The target is the hydrogenase transcriptional regulatory protein HupR1 from Planctomycetia, or possibly one domain of it: MTSRILFVDDEGIVLKSLNRALSTTYDITTAYSAEEALGLLADQKFAVIVTDMRMPGGDGMWLIRKASEICSHCQFIVLTGNCDDATRENAMATGKVFAFLNKPCPIELLEEQIEKAIAARMEAYQV

The starting binder is a nanobody of 113 residues, numbered sequentially rather than by an antibody scheme: QVQLQESGGGLVQAGGSLRLSCAASGNTRRTYPAGWYRQAPGKEREFVAAILSKGGTSYADSVKGRFTISRDNAKNTVYLQMNSLKPEDTAVYYCASATFNYWGQGTQVTVSS

Predicted structure:
């Protein structure tokens, strides 16, 4: 039994680095686009989704809105390098973003936020 | 594919203790976030306790100080030690994964006054 985490970023080097750092603790799945991530969410459940905001095609905001329609229990963590205040405010206003983190992010901080997101999800579970 | 099986439920007098076990089988990983939930007749299933991938714990206010969640990774088993039991603790107890994809069948705990 393990917690499944979905990492979404169009940069393969970022995904490989996160997978290498965190796969000893979590069951990690990666997606290179918001569209790919949404496809995975249709077939599988994830405890936490960690997504970039700026991606070609559907961006992180599009993913958050679409995934929220099919995964009521999912918690989102945004991990992004550059984001204006309006975009941050819009993401947080969805009520689905547990944490908004800037790149670069210490791996220990990301782990801490993933653990807190999982705890919040379990405490809030409704049948 | 993972399967969860609860055990250790039963009838106990108020003030007594029980230890529930949740054994996981199948393709389990090194870490194992799990939660205990309970459902009394006519009520919604409610959160009881959780143990997270890195070993942190969380408890519902109604059980803090009386219940302890723990894990034995060698046995792929999560425990709920329930002390100072009260009649209001009477319920079916379920274990679950953090994704809620996997649930046990439930074990009955009945606390008599």
């Amino acid at each position: 039994m393990t917690s499944r985490i979905l990492f979404v970023d169009d940069e393969g080097i970022v995904l490989k680095s996160l997978n290498r750092a965190l796969s000893t603790t979590y069951d990690i799945t990666t997606a290179y686009s918001a569209e790919e991530a949404l496809g995975l969410l249709a077939d599988q459940k994830f405890a936490v989704i960690v997504t970039d905001m700026r991606m070609p095609g559907g961006d992180g905001m599009w993913l958050i809105r679409k995934a929220s329609e099919i995964c009521s229990h999912c918690q989102f963590i945004v991990l992004t390098g550059n984001c204006d205040d309006a975009t941050r405010e819009n993401a947080m206003a969805t009520g689905k973003v547990f944490a908004f983190l800037n790149k670069p992010c210490p791996i220990e901080l990301l782990e801490e936020q993933i653990e807190k997101a999982i705890a919040a999800r379990m405490e809030a579970y409704q049948v | 594919q993972v399967q969860l099986q609860e055990s250790g439920g039963g009838l106990v007098q108020a003030g007594g203790s029980l230890r529930l076990s949740c054994a996981a089988s199948g393709n389990t990983r090194r870490t194992y976030p799990a939660g205990w939930y309970r459902q009394a007749p006519g009520k919604e299933r409610e959160f009881v306790a959780a143990i997270l991938s890195k070993g942190g714990t969380s408890y519902a206010d109604s059980v803090k100080g009386r219940f302890t969640i723990s894990r034995d990774n060698a046995k792929n088993t999560v425990y709920l030690q329930m002390n100072s039991l009260k009649p209001e603790d009477t319920a079916v107890y379920y274990c679950a994964s953090a994704t809620f994809n996997y649930w046990g069948q439930g074990t009955q705990v009945t606390v008599s006054s």

The site centres on the target's C-terminal helix and tail, from Glu111 to Val127. Beside them lie its N-terminus, the stretch from Ser23 to Asp27, and the loop from Lys45 to Ala47. The nanobody meets this surface with its three variable loops, CDR1 to CDR3, and part of its framework.

Nothing here is measured: every structure and outcome comes from computational prediction. Each step makes replacements in the parent sequence, meaning the best design so far, and is compared with it.

## Step 1: Ala34 and Leu52

With A34I/L52K, would the binder hold the target more firmly? No, far less firmly, the prediction says, and the parent sequence stays.

In the parent, Leu52 of CDR2 rests against Glu115, Ile118 and Ala119 on the target's helix, while Ala34 of CDR1 only grazes target Met122. The variant has no reliable placement, so its contacts are unknown. A charged lysine may suit this largely nonpolar patch poorly, though the bulkier isoleucine could also contribute.

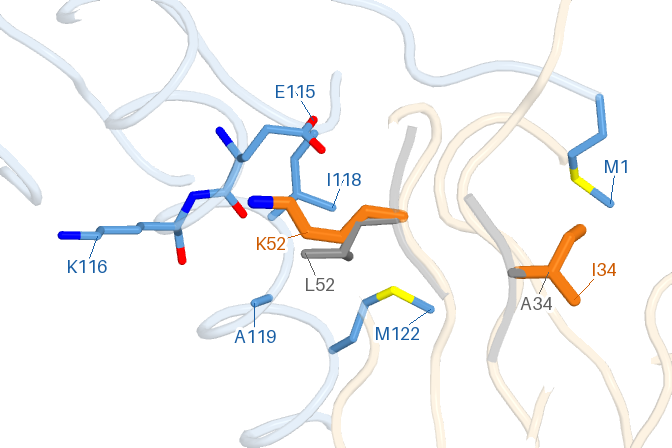
A34I/L52K laid onto the parent's pose near target Glu115, Ile118, Ala119 and Met122, with old side chains gray, new ones orange and target residues blue. Dashes in these pictures mark polar contacts in a single prediction; the text follows the consensus of the predictions, so the two can differ.

## Step 2: Ser58

Is predicted binding lower or higher after S58Y? Neither; it is essentially the same, and the replacement is set aside.

Ser58 in CDR2 hydrogen bonds to target Glu123. Tyrosine gives up that bond and leans on target Ala119, apparently an even trade of a polar contact for a nonpolar one.

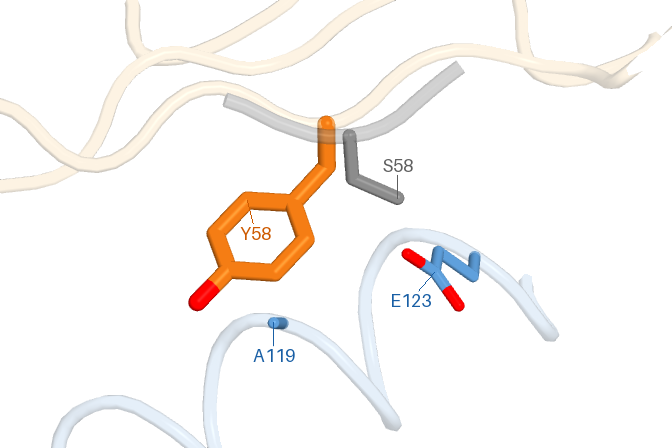
S58Y with target Ala119 and Glu123.

## Step 3: Pro33 and Ser97

Does P33Y/S97G weaken or strengthen the binder's grip? It weakens the predicted grip, so the parent sequence stands.

Neither original residue touches the target consistently. Tyr33 in CDR1 reaches target Thr2, Ser3, Ile118 and Met122, and Gly97 in CDR3 brushes Met122. Meanwhile, binder Thr99 loses its backbone hydrogen bond to target Arg121. The ring may crowd the interface, or losing proline and gaining glycine may loosen the loops. Added contact evidently need not help.

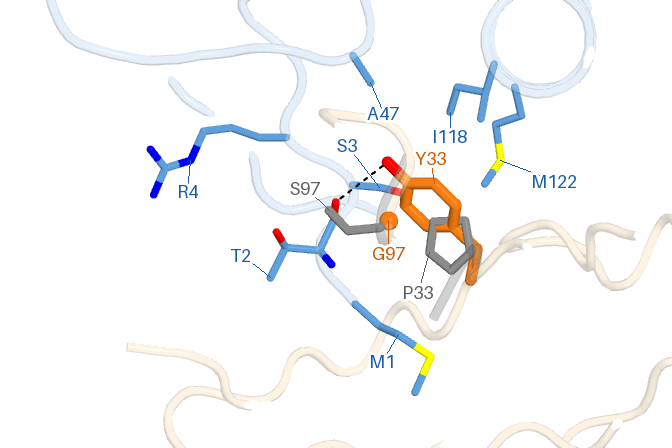
P33Y/S97G with target Thr2, Ser3, Ile118 and Met122.

## Step 4: Thr31

Does T31R weaken binding? No, predicted binding looks unaffected, and the parent is kept.

Thr31 in CDR1 skims target Met1 and Thr2, whereas arginine finds no lasting partner. Binder Arg29 gains a hydrogen bond to the backbone of target Ser23, and Thr99 again loses its bond to Arg121. That loss alone therefore seems insufficient to explain step 3.

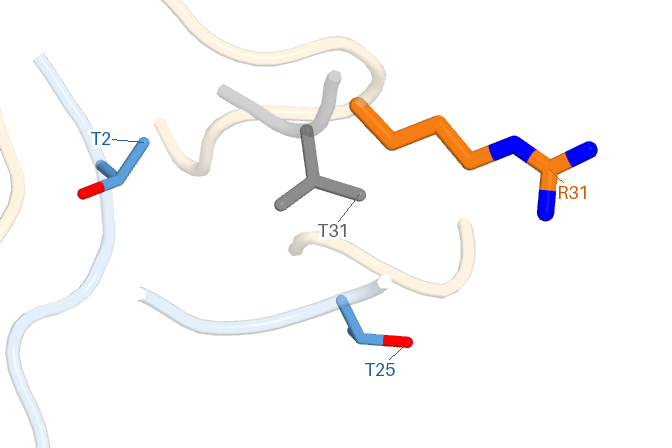
T31R with target Thr2 and Thr25.

## Step 5: Leu52 and Asn101

Would L52W/N101Q give a firmer hold? No, the modelled hold is far weaker, and the pair is discarded.

The parent has Leu52 on the target's helix and Asn101 of CDR3 against target Lys45, but the variant cannot be placed with confidence. Glutamine is a mild change, while tryptophan is much larger than leucine. Together with step 1, this suggests that position 52 needs a nonpolar side chain of moderate size, although neither step changes it alone.

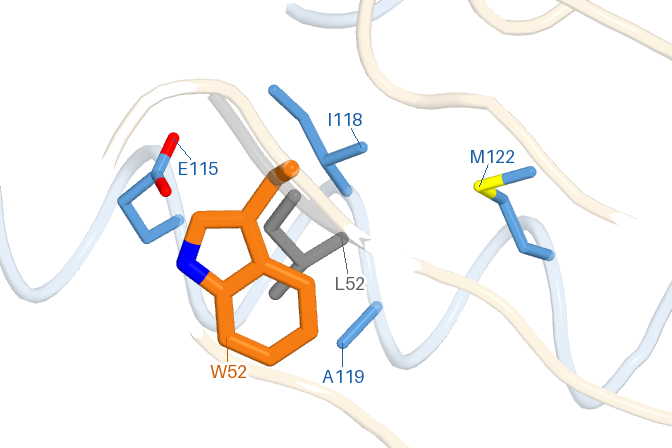
L52W laid onto the parent's pose beside target Glu115, Ile118, Ala119 and Met122.

## Step 6: Thr28

Does T28A leave predicted binding lower or higher? Neither, and the parent sequence remains.

Neither threonine nor alanine at this CDR1 position keeps hold of the target, so trimming the side chain probably removes little of use. Nearby, binder Arg30 picks up a contact with target Thr2.

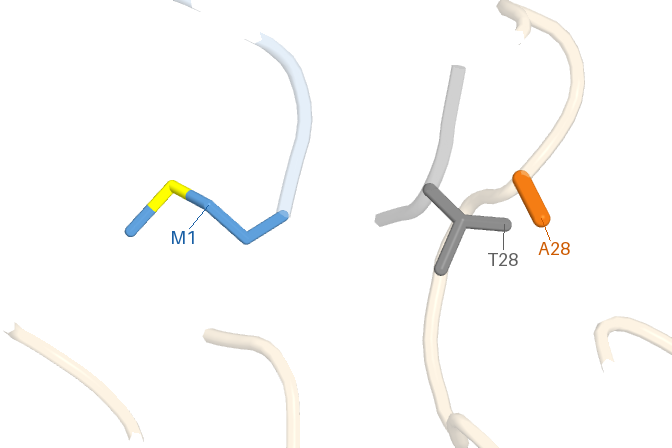
T28A near target Met1.

## Step 7: Tyr32

Does Y32F loosen or tighten the grip on the target? The computed grip is essentially unchanged, and the replacement is not taken up here.

Tyr32 in CDR1 lies against target Met1. Phenylalanine, the same ring without the hydroxyl, touches both Met1 and Thr2. Binder Arg30 gains a salt bridge with target Asp27, and binder Pro33 meets Met1. The hydroxyl appears dispensable, yet the added contacts bring no clear benefit.

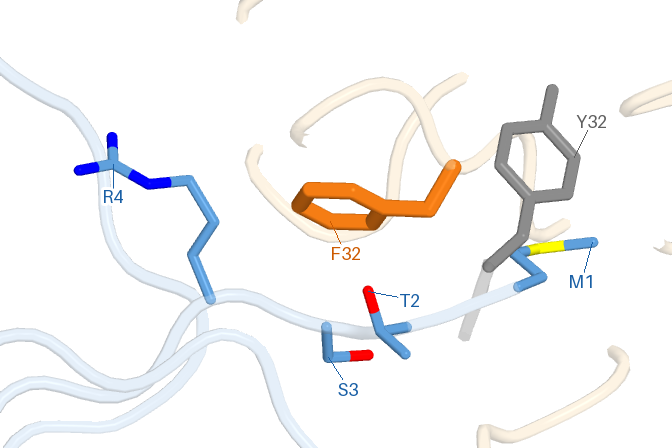
Y32F near target Met1 and Thr2, with the old binder laid onto the new pose.

## Step 8: Arg30 and Ser97

Does R30K/S97G weaken binding? No, it looks unaffected in the prediction, and the parent stays.

Arg30 in CDR1 hydrogen bonds to the backbone of target Ser23. Lysine, also long and positive, keeps that bond and adds one to the backbone of target Tyr26. Gly97 lightly touches target Met1 and Met122, while binder Pro33 and Ala34 settle against Ile118 and Met1, respectively. Since S97G is tolerated here, P33Y becomes the likelier culprit in step 3.

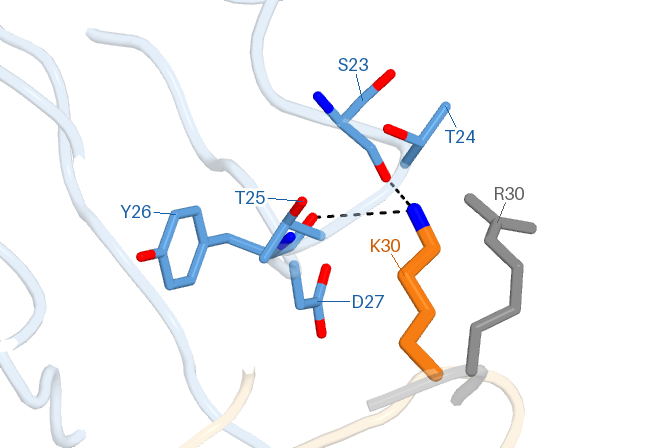
R30K with target Ser23 through Asp27.

## Step 9: Arg30 and Ala34

With R30L/A34V, would the binder hold on more firmly? No, it is predicted to hold about as firmly as before, so neither replacement is kept.

Leu30 cannot make arginine's side-chain hydrogen bond to target Ser23 and rests on target Thr2 instead. Val34, like alanine, just reaches target Met122. Binder Pro33 gains contact with Ile118, and Thr99 loses its bond to Arg121. Position 30 seems not to need a positive charge.

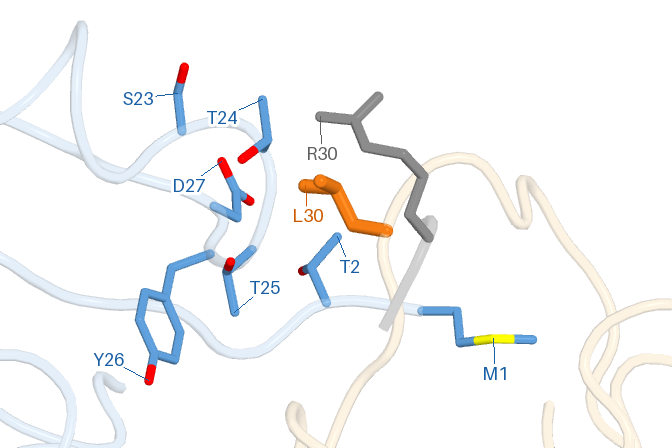
R30L with target Thr2 and Ser23 through Asp27.

## Step 10: Arg29 and Tyr32

Is the expected binding lower or higher after R29F/Y32A? It is essentially the same, and the parent sequence continues.

In CDR1, Phe29 lies against target Met1, which arginine only grazed, and Ala32 touches Met1 and Thr2 despite having no ring. Met1 also gains a backbone hydrogen bond with binder Thr28 and a contact with binder Tyr102. Pro33 again meets Ile118, and the Thr99 bond to Arg121 again disappears. The target's N-terminus seems to accept several arrangements about equally.

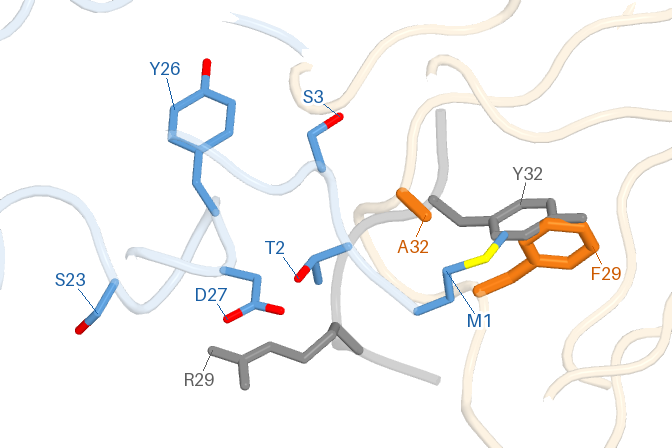
R29F/Y32A with target Met1, Thr2, Ser23 and Asp27.

## Step 11: Ala98 and Asn101

Does A98P/N101E weaken or strengthen the grip? It strengthens the predicted grip, and this variant becomes the parent sequence.

Both positions are in CDR3. Ala98 makes a backbone hydrogen bond to target Arg121, whereas Pro98 presses against target Met122. Proline offers a nonpolar ring and may stiffen the loop in a useful shape. Glu101 keeps asparagine's contact with target Lys45 and brings a complementary charge, though no salt bridge appears between them. Either replacement, or both, could account for the gain.

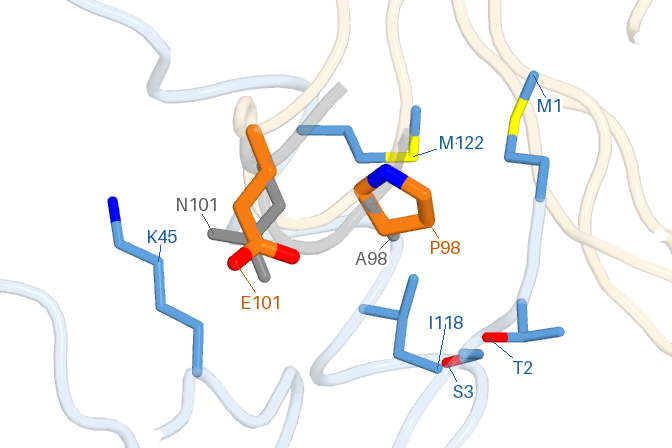
A98P/N101E with target Lys45, Ile118 and Met122.

## Step 12: Tyr32 and Thr99

Does Y32L/T99S weaken binding? No, modelled binding is much as before, and the pair is left behind.

In the new parent, Tyr32 touches target Met1 and Thr2; leucine keeps only Met1. Thr99 in CDR3 sits against target Lys45 and Ala47, while serine touches Lys45 and Phe46 and bonds through its backbone to Arg121. Salt bridges also form from binder Arg30 to target Asp27 and from binder Glu101 to target Arg4, without clear benefit. Either small hydroxyl side chain seems to fit position 99.

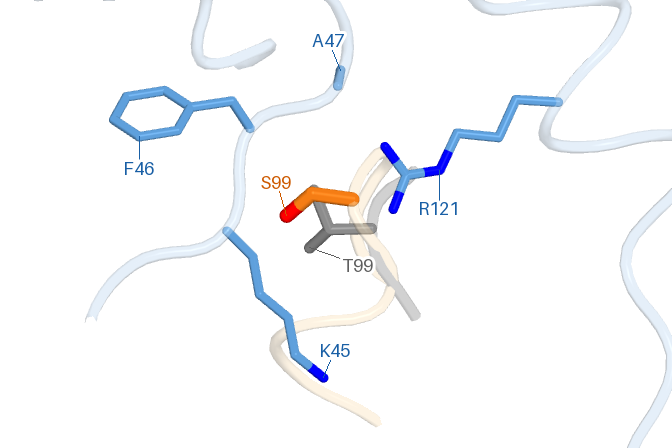
T99S with target Lys45, Phe46, Ala47 and Arg121.

## Step 13: Thr28 and Phe100

Would T28M/F100A make the hold firmer? No, the computed hold is less firm, and the parent stands.

Phe100 in CDR3 lies against target Arg121 and Tyr125, both good partners for an aromatic ring. Alanine keeps only Tyr125, and binder Thr99 and Glu101 both lose contact with target Lys45. Met28 loses threonine's faint touch on target Met1, while binder Arg30 gains a bond to the Ser23 backbone. Because position 28 contributes so little contact, the missing ring is the more plausible cause.

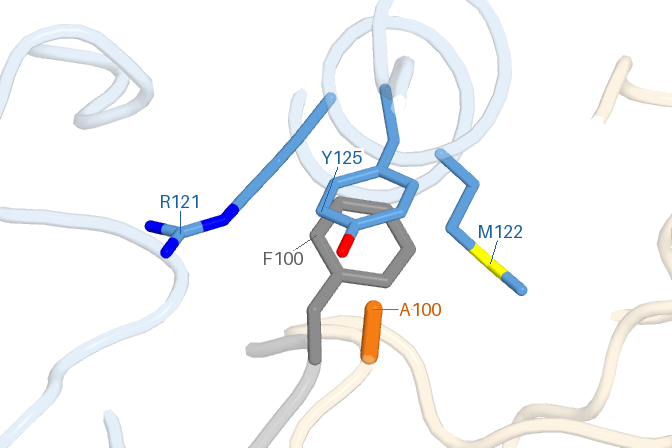
F100A with target Arg121, Met122 and Tyr125.

## Step 14: Ser53 and Thr99

Is binding lower or higher after S53K/T99Y? It is predicted to be lower, so the parent sequence is retained.

Lys53 in CDR2 keeps serine's backbone bond to target Glu115 but loses its contact with Tyr26. Tyr99 keeps target Ala47, leaves Lys45 and reaches Arg4 and Ile118. The whole binder shifts: Tyr32 leaves target Met1, and Lys54 loses target Thr25 and its own backbone bond to Glu115. A new salt bridge from binder Arg30 to target Asp27 does not compensate. One or both larger side chains probably push the binder out of position.

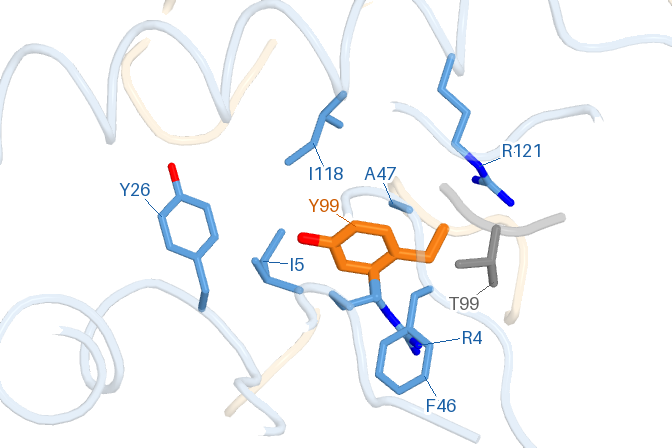
T99Y with target Arg4, Phe46, Ala47 and Ile118.

## Step 15: Ala34

Does A34V alone loosen or tighten the grip? The predicted grip is essentially unchanged, and alanine stays.

Both side chains make only glancing contact with target Met122, and binder Arg30 gains a bond to the backbone of target Ser23. As in step 9, there seems to be room for valine but no reward for it.

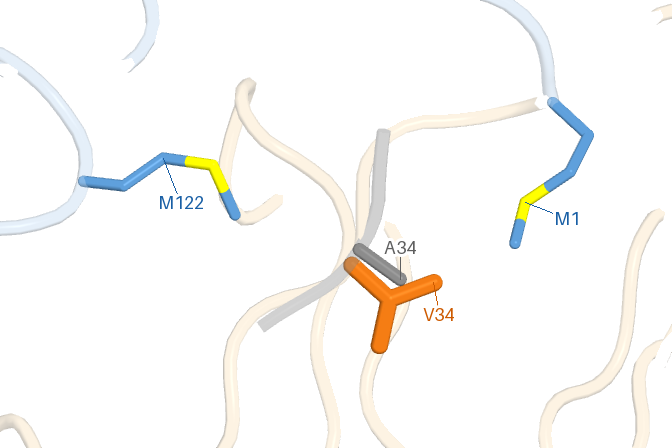
A34V with target Met1 and Met122.

## Step 16: Thr28 and Lys54

Does T28V/K54L weaken binding? No, it strengthens predicted binding, and both replacements enter the parent sequence.

Lys54 in CDR2 touches target Thr25 and Glu115, bonds through its backbone to Glu115, and forms a salt bridge with Glu111. Leucine gives up the salt bridge but rests against all three residues and keeps the backbone bond. Exposed salt bridges are often worth little, and leucine may cover the nonpolar parts of these side chains better.

Val28 grazes target Met1, as threonine did. Binder Asn27 and Arg29 gain hydrogen bonds to the backbones of target Met1 and Ser23, respectively, so CDR1 may share the credit.

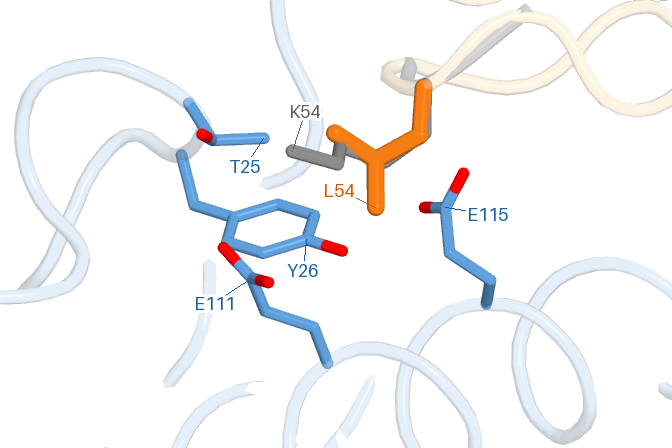
K54L with target Thr25, Tyr26, Glu111 and Glu115.

## Step 17: Tyr32

With Y32F in this parent sequence, would the binder hold on more firmly? Yes, the prediction is a firmer hold, and the replacement is kept.

Tyr32 rests on target Met1, but Phe32 has no consistent target contact. Binder Arg29 and Pro33 leave target Thr2, and Arg29 now lies against target Thr25 and Tyr26, hydrogen bonding to the Thr25 backbone. The gain may be indirect, through a resettled CDR1. The same replacement makes no clear difference in step 7, so its effect appears to depend on the surrounding sequence.

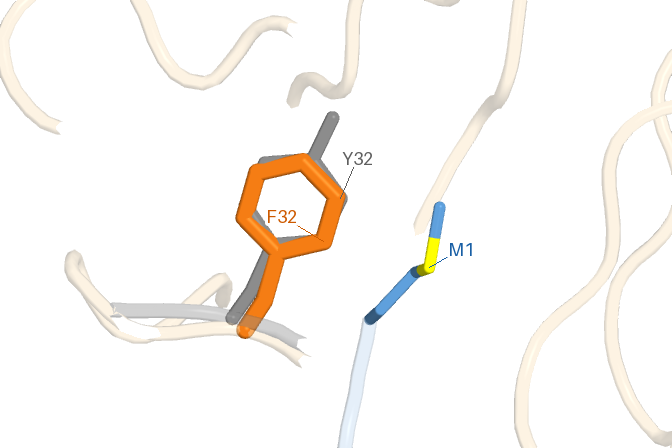
Y32F near target Met1.

## What the target asks of a binder

The best design overall carries T28V/Y32F/K54L/A98P/N101E. It is predicted to bind far better than the start, with a confidently modelled interface: QVQLQESGGGLVQAGGSLRLSCAASGNVRRTFPAGWYRQAPGKEREFVAAILSLGGTSYADSVKGRFTISRDNAKNTVYLQMNSLKPEDTAVYYCASPTFEYWGQGTQVTVSS

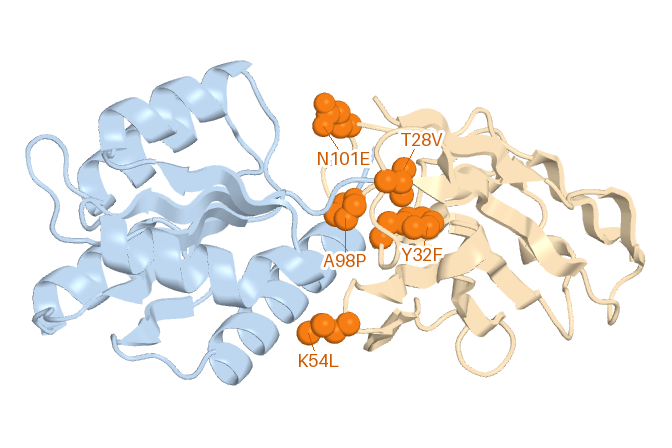
The final complex, with the target pale blue, the binder pale orange and the side chains that differ from the start as orange spheres.

The predictions favor nonpolar cover along the target's C-terminal helix. Binder Leu52 covers Glu115, Ile118 and Ala119, Leu54 lies against Glu111 and Glu115, and the backbones of Ser53 and Leu54 bond to Glu115. Further along, binder Phe47, Ala50 and Pro98 meet Met122, Phe100 lies on Arg121 and Tyr125, and framework Tyr37, Arg45 and Trp103 also gather around Tyr125.

Beside the target's Lys45 loop, they favor a small side chain at binder position 99 and, paired with Pro98, glutamate at 101. CDR1 is more permissive, and in the best design its Arg29 hydrogen bonds to the backbone of target Ser23 through Thr25 and forms a salt bridge with Asp27.

The predictions argue against charge or great bulk at binder position 52, large side chains at 33, 53 and 99, and removing the ring at 100, although each warning comes from paired replacements. Extra contacts or salt bridges alone are a poor guide to predicted binding, and a replacement that looks neutral can be worth trying again once the parent sequence has changed.